User: My target is a TFIIB-type domain-containing protein from Archaeoglobi: MSLRILVCPVCNSTDVELDTGGVSGKYYCKNCGYIGSYVMEMTEGEYEEMHKMEEMKKEHDESK

My starting binder is an antibody Fv: VH: EVQLVQSGAEVKKPGSSVKVSCKASGGTSNRARVSWVRQAPGQGLEWMGGIILIVDDINYAQKFQGRVTITADESTSTAYMELSSLRSEDTAVYYCARQELGLTNQPPSWGQGTLVTVSS VL: NFMLTQPHSVSESPGKTVTISCTRSSGSITDSKVYWYQQRPGSAPTTVIYRNDERASGVPDRFSGSIDSSSNSASLTISGLKTEDEADYYCQSWDRSLNTFVFGGGTKLTVL

A model of the two together, with the target as the first chain:
């Protein structure tokens, strides 16, 4: 089963929550303090793949 | 390490405006938060407002709402803070602080400060 | 909105340990990360601790940060005090309800 996780668009932290008690539907990042309506949503697998792609790109660029 | 260089000291008359710049170099990105913090003589640090660049999110302290404007120019890696309707109690050193955000954990860097003196 | 309360001053002898407290007046200290800044007279602040307990580059490991949710406070601990540690120290967090940063009032550390 793939669960969807929220990812901060500013710092890529997963420590993101929906502001409870507001009608705004704003998200809050406990890691960097971003507050806003936009957040990235993905599966844990997609999050892991994002990190793998970043690592492979770094290794390729460094090998040139 | 990101380095921040601010514009020079200014002497202003009451009722005028001042615009302080903060130029960043050394590994900057658009995933940064820039904050403006001032310190009156003999006083502590007071946050005025800030901007998160990648989402263009600008916030001001209530005390300064309506008098402060924070902008950024990505092409020059420079942030600006403009304070209008200056009063003598606005005499302070104005600092910028910039934190690169994202996957890497980076501490905020501080500019050298800009003294703004408001005198009649 | 909330305040961050720090002792006005603390002092201790070289080689000893000092702890500077930063108490949040309302809401939880765990709602947002806490930062610590050092400022020597006439100088710009520098970051010593960020995100509760992470040391900035070049900061000695004798500096540490911690959070105590039971007392709703953050602490900066400096062990093996040196005379060069004499400075003002500020804690800072942010208020999620107002979307603003909050600074503590500052603590003057004297090393005697």
């Amino acid at each position: 089963m793939s669960l969807r996780i929220l990812v901060c668009p500013v710092c890529n932290s997963t420590d993101v929550e929906l502001d409870t008690g507001g009608v705004s539907g704003k998200y809050y990042c406990k890691n960097c303090g971003y507050i806003g309506s936009y957040v990235m949503e993905m599966t844990e697998g997609e999050y892991e793949e994002m990190h793998k792609m970043e690592e492979m790109k770094k290794e390729h660029d460094e090998s040139k | 390490e990101v380095q921040l260089v601010q514009s020079g000291a200014e002497v202003k008359k009451p009722g005028s405006s001042v615009k302080v710049s903060c130029k960043a170099s050394g590994g900057t990105s658009n995933r940064a938060r820039v904050s403006w913090v001032r310190q009156a003589p003999g006083q502590g640090l007071e946050w005025m407002g800030g901007i998160i660049l990648i989402v263009d999110d600008i916030n001001y302290a209530q005390k300064f709402q309506g008098r402060v404007t924070i902008t950024a120019d990505e092409s020059t890696s420079t942030a600006y803070m403009e304070l209008s309707s200056l009063r003598s109690e606005d005499t302070a050193v104005y600092y910028c602080a910039r934190q690169e955000l994202g996957l890497t954990n980076q501490p905020p860097s501080w500019g050298q400060g800009t003294l703004v003196t408001v005198s009649s | 909105n909330f305040m961050l309360t720090q002792p006005h001053s603390v002092s201790e002898s070289p080689g000893k340990t000092v702890t500077i407290s930063c108490t949040r007046s309302s809401g939880s200290i765990t709602d947002s990360k806490v930062y610590w800044y050092q400022q020597r007279p006439g100088s710009a602040p520098t970051t010593v601790i960020y995100r509760n307990d992470e040391r900035a580059s070049g900061v000695p490991d004798r500096f540490s940060g911690s959070i105590d949710s039971s007392s709703n406070s953050a602490s900066l601990t400096i062990s093996g005090l040196k005379t060069e540690d004499e400075a003002d120290y500020y804690c800072q967090s942010w208020d999620r309800s107002l979307n603003t940063f909050v600074f503590g009032g500052g603590t003057k550390l004297t090393v005697l």

Where do they meet?

Expert: The site is mostly loops and strands. The heavy chain covers the loop around target V10 and reaches target C32, while the light chain meets target E17 and the stretch from Y28 to I35. Numbering is sequential along each chain. All structures and effects here come from computational prediction of the interface, not from measurement.

User: Light R96, in CDR-L3, forms a salt bridge with target E17 and rests against target Y28. Say we make light R96F. Gain, loss, or no real change in binding?

Expert: A predicted loss. The variant cannot be placed reliably on the target, but a plausible cost is the charge, since phenylalanine cannot pair with glutamate. The start remains the working design.

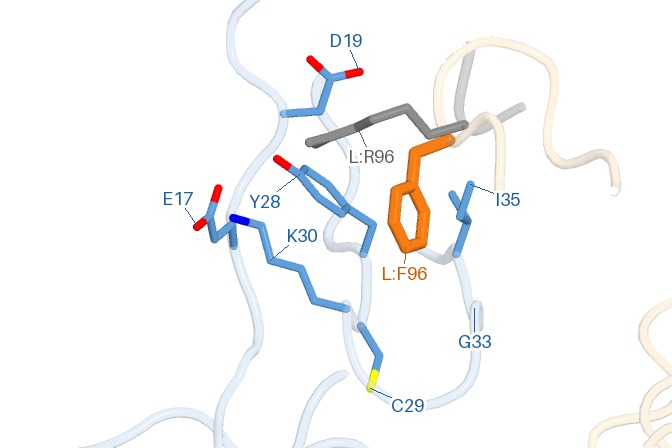
Light R96F near target E17 and Y28, with the old side chain gray, the new one orange and target residues blue. These views use one predicted model apiece and draw its polar contacts as dashes; some don't hold up in repeat predictions, and the text doesn't count them.

User: Heavy R33, in CDR-H1, hydrogen-bonds to the backbone of target C32. Does heavy R33L favour or disfavour binding?

Expert: It is predicted to disfavour binding strongly. No dependable arrangement emerges, though leucine's inability to make that side-chain hydrogen bond may be responsible.

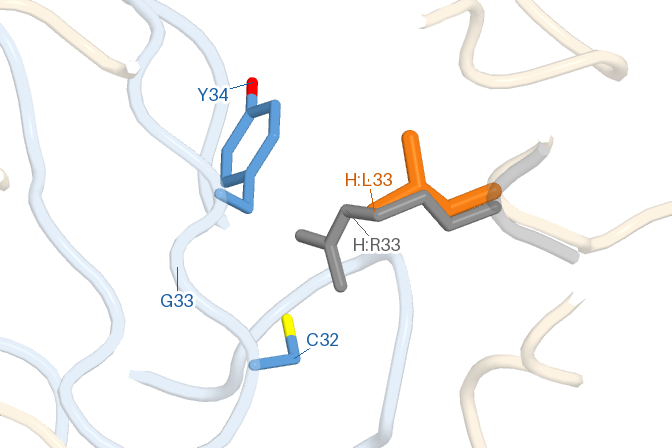
Heavy R33L overlaid on the working design's pose, beside target C32, G33 and Y34.

User: Light K33, in CDR-L1, lies against target N31. Is light K33V worth synthesizing for tighter binding?

Expert: No, it is expected to bind far worse. Its contacts are uncertain, but short, branched valine may fail to reach the target loop.

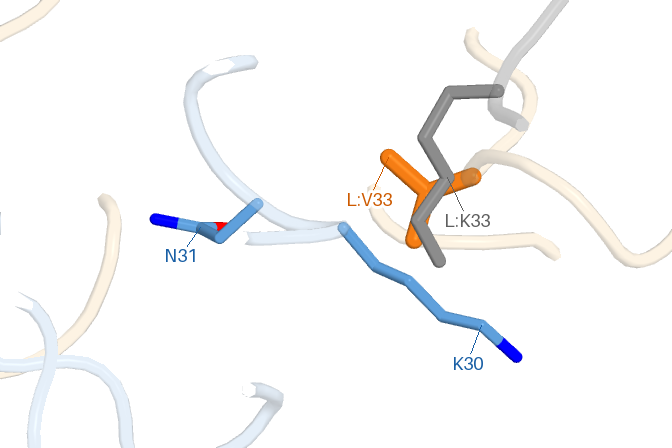
Light K33V beside target K30 and N31.

User: Light W94, in CDR-L3, hydrogen-bonds to target Y28 and touches target Y28, N31, C32 and G33. Could light W94Y weaken the interaction, paired with heavy R33H at the backbone contact to target C32?

Expert: Yes, the prediction is much weaker binding, with no trustworthy geometry. Both replacements are smaller and may fall short of their partners, although their effects cannot be separated.

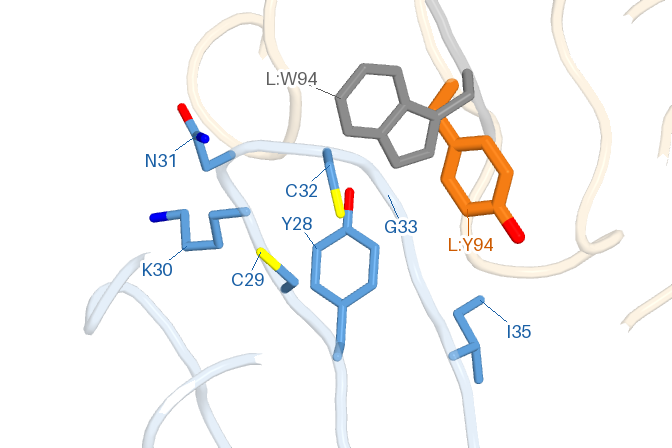
Light W94Y superimposed on the working design's pose, near target Y28 and N31 to G33.

User: Heavy L103, in CDR-H3, touches target N12 and H51. Suppose we combine heavy L103T with heavy R33M, again replacing the arginine that bonds to target C32. Gain, loss, or neither?

Expert: A large predicted loss, and the complex is too uncertain to read. Methionine cannot donate arginine's hydrogen bond, and threonine offers less nonpolar surface than leucine, so either could contribute.

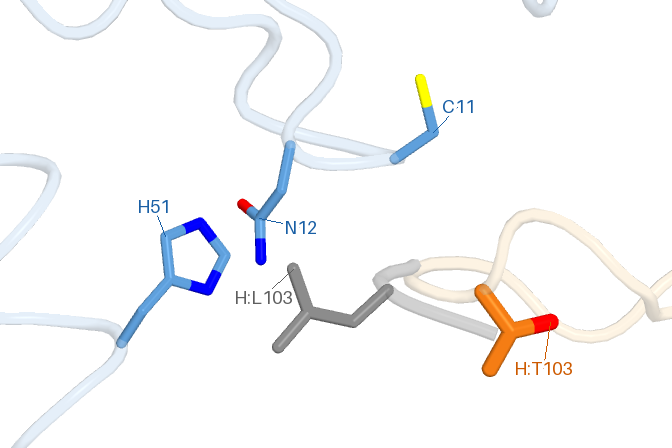
Heavy L103T overlaid on the working design's pose, near target C11, N12 and H51.

User: Heavy N105, in CDR-H3, has no consistent target contact, while light K33 leans on target N31. Would heavy N105P with light K33W favour binding?

Expert: Yes, the predictions favour it, and both changes enter the working design. Heavy P105 sits against target N31, and light W33 hydrogen-bonds to the backbone of target K30 and N31. Target N31 also gains hydrogen bonds with the heavy G102 backbone and, through its own backbone, with light R51.

In exchange, heavy R31 loses its bond to target N12, and light W94 loses its bond to target Y28 and its contact with target C32. Proline may steady CDR-H3 while tryptophan presents a rigid hydrogen-bond donor, but neither can be credited alone.

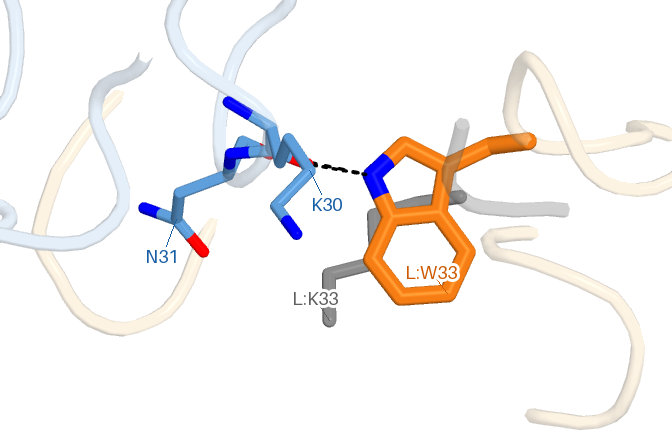
Light K33W beside target K30 and N31.

User: Heavy R31, in CDR-H1, now hydrogen-bonds to the backbone of target P9 and V10. Is heavy R31F worth making?

Expert: No, its predicted binding is far worse. Its placement is unresolved, but a phenyl ring has no donor for backbone carbonyls, which probably removes an anchor.

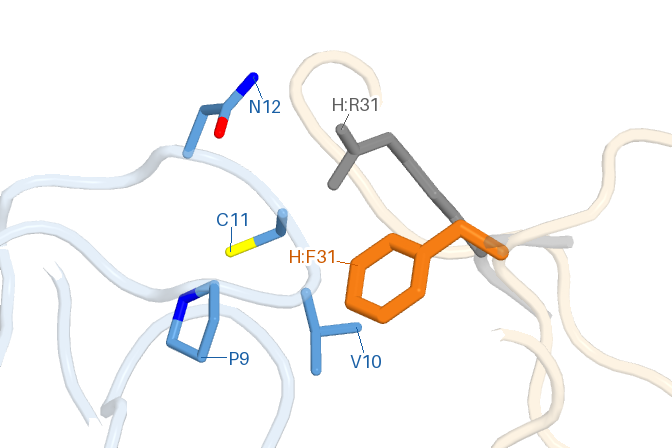
Heavy R31F laid over the working design's pose, alongside target P9 to N12.

User: Light W94 now only grazes target Y28, G33 and I35. Could light W94Q weaken the interaction?

Expert: Unlikely; it is predicted to strengthen it, and the change joins the working design. Light Q94 hydrogen-bonds to the backbone of target G33, as heavy R33 now does too. Heavy R31 gains a salt bridge with target E54, and light R96 reaches target I35. A slimmer polar side chain seems to suit this exposed backbone better than a loosely seated ring.

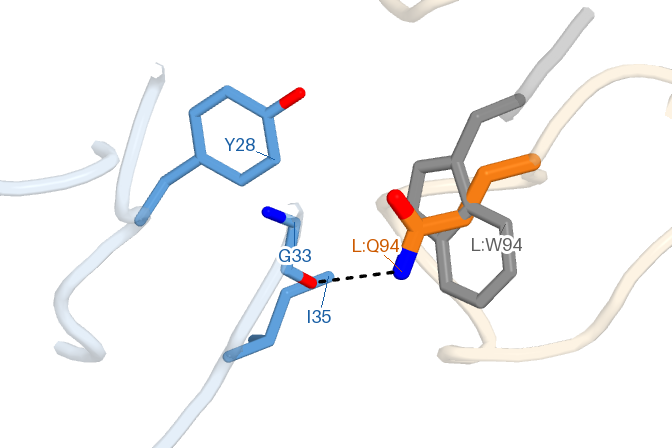
Light W94Q among target Y28, G33 and I35.

User: Heavy L103 now rests on target S13, and its backbone bonds to target N31. Say we add heavy L103Y and light Q94Y, replacing the glutamine that bonds to target G33. Gain, loss, or no real change?

Expert: A large computed loss. Heavy Y103 keeps leucine's contacts, but light Y94 trades the hydrogen bond for contact with target I35. Heavy G102 and P105 let go of target N31, and light N99 leaves target I35. The added bulk at either position may disturb the fit.

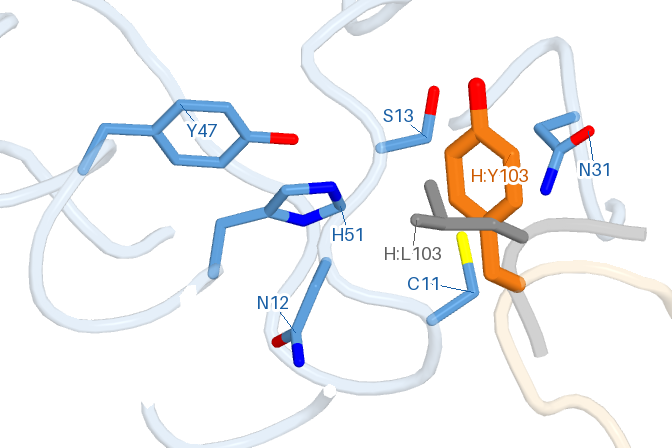
Heavy L103Y near target S13, N31, Y47 and H51.

User: Does heavy L103M alone, at that same contact with target S13 and N31, favour or disfavour binding?

Expert: Neither, by prediction, so leucine stays. Methionine preserves both contacts and also touches target N12, while heavy G102 loses its bond to target N31. These differences may offset each other.

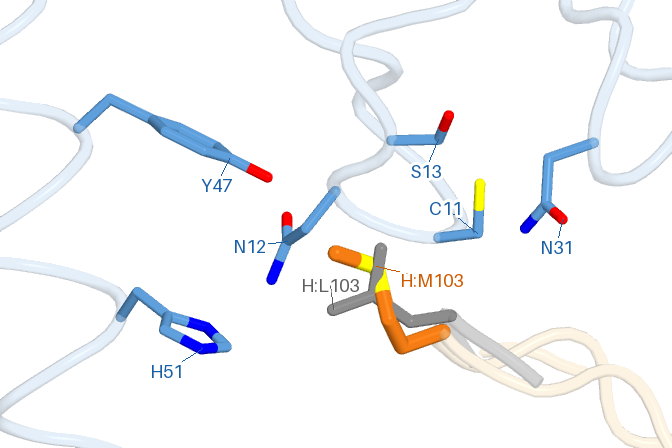
Heavy L103M near target N12, S13 and N31.

User: Light S32, in CDR-L1, brushes target Y28, and light R51, in CDR-L2, bonds to the backbone of target N31. Is a design with light S32L and light R51F worth synthesizing?

Expert: No, it is modelled to bind worse. Light L32 hardly reaches target I35, and light F51 only skims target N31 and C32. The bonds from light R51 and heavy G102 to target N31 disappear, apparently with too little packing to compensate.

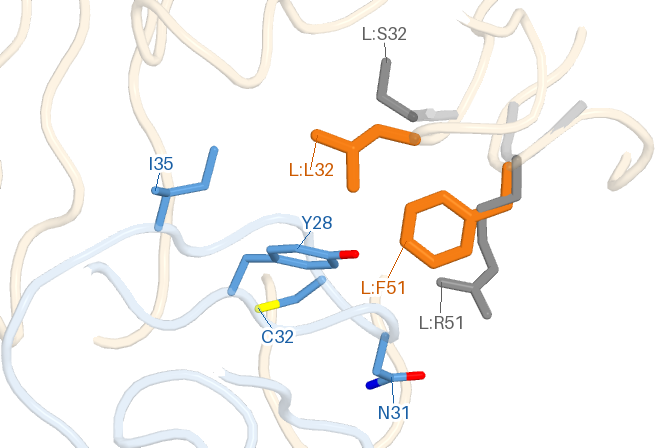
Light R51F and light S32L with target Y28, N31, C32 and I35.

User: Light W33 bonds to the backbone of target K30 and N31. Light R96 pairs with target E17 and D19 and lies across target Y28 and I35. Could light W33Y with light R96G weaken binding?

Expert: Yes, weaker binding is expected. Light Y33 keeps the bond to target K30 and touches target C32 and G33, but loses the bond to target N31. Light G96 makes a backbone hydrogen bond to target K26, with no salt bridges. Despite new packing elsewhere, heavy R33 loses its bonds to the target backbone, and heavy R31 releases target P9. The polar losses probably outweigh the gains.

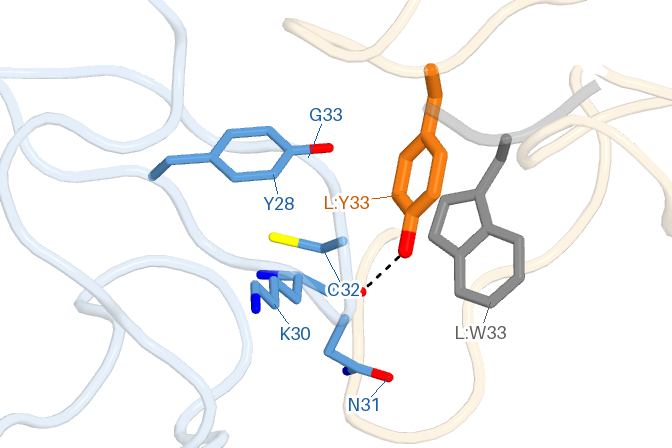
Light W33Y beside target K30 to G33.

User: Light N99, in CDR-L3, touches target I35. Suppose light N99I accompanies heavy L103Q, replacing the leucine on target S13. Gain, loss, or neither?

Expert: A predicted loss. Light I99 touches target K26 and I35, and heavy P105 reaches target C32. Heavy Q103 keeps its backbone bond but leaves target S13, and light R51 loses its bond to target N31. Either lost contact could matter.

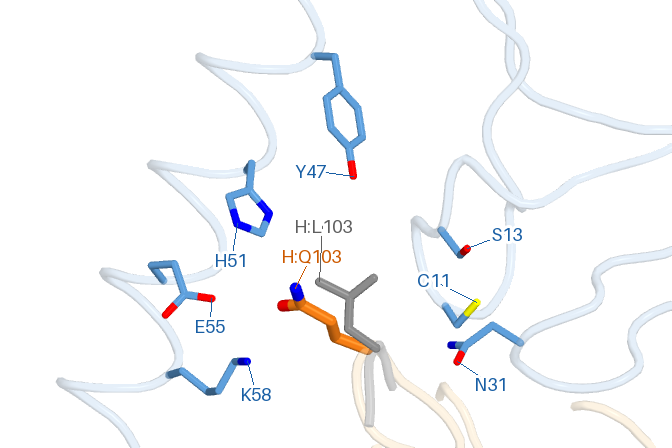
Heavy L103Q near target S13, N31 and H51.

User: Is heavy L103I with light R96P worth making? They replace the leucine on target S13 and the arginine paired with target E17 and D19.

Expert: No, the prediction is worse binding. Heavy I103 retains leucine's contacts and adds a backbone-to-backbone bond with target C11, while light P96 touches only target Y28. Light D31 and S32 gain bonds to target Y28, but heavy R31 loses its salt bridge and light R51 its bond to target N31. Lost charge pairing is a likely cause, consistent with light R96F.

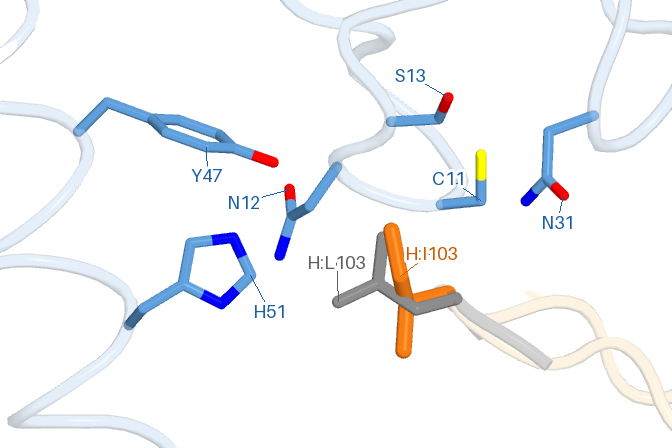
Heavy L103I near target C11, S13 and N31.

User: Heavy R31 grips target P9 and V10 and pairs with target E54, while light Q94 bonds to target G33. Could heavy R31Y with light Q94M weaken the interaction?

Expert: Yes, it is predicted to weaken it greatly, leaving no reliable picture of the contacts. Tyrosine lacks arginine's charge and methionine lacks glutamine's amide, so both anchors may suffer.

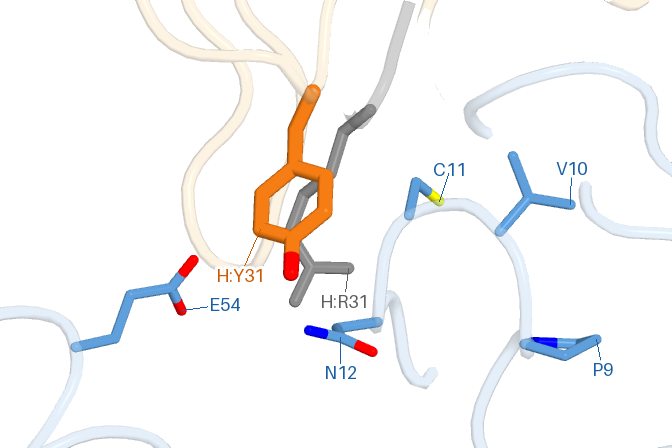
Heavy R31Y near target P9, V10 and E54.

User: Which design ranks highest overall?

Expert: The one carrying heavy N105P, light K33W and light W94Q: VH: EVQLVQSGAEVKKPGSSVKVSCKASGGTSNRARVSWVRQAPGQGLEWMGGIILIVDDINYAQKFQGRVTITADESTSTAYMELSSLRSEDTAVYYCARQELGLTPQPPSWGQGTLVTVSS VL: NFMLTQPHSVSESPGKTVTISCTRSSGSITDSWVYWYQQRPGSAPTTVIYRNDERASGVPDRFSGSIDSSSNSASLTISGLKTEDEADYYCQSQDRSLNTFVFGGGTKLTVL

Its predicted binding is far better than the start's, with moderate confidence in the modelled interface.

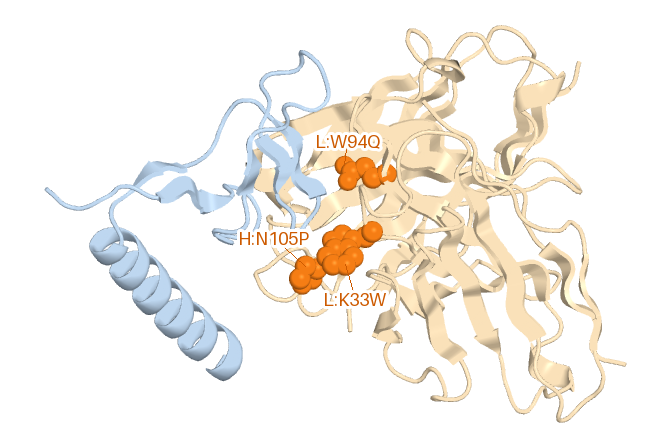
The whole final complex, with the target pale blue, the binder pale orange and side chains that differ from the start as orange spheres.

User: What does this target want from a binder?

Expert: The predictions favour hydrogen bonds to its exposed backbone. Light W33, R51 and Q94 and heavy R33 engage target K30 to G33, while heavy R31 holds target P9 and V10. They also favour positive charge opposite its acids, with light R96 facing target E17 and D19, and heavy R31 facing target E54.

Nonpolar side chains complete the fit. Heavy P105, favoured together with light W33, rests on target N31, and leucine or methionine serves at heavy position 103. Heavy I52, I54, V55 and L101 surround target V10, though no variant here tests them.

The predictions argue against trading the interface arginines for nonpolar or aromatic residues, or shortening light position 33 to valine. More tentatively, since the evidence comes from paired changes, they discourage tyrosine or methionine at light position 94.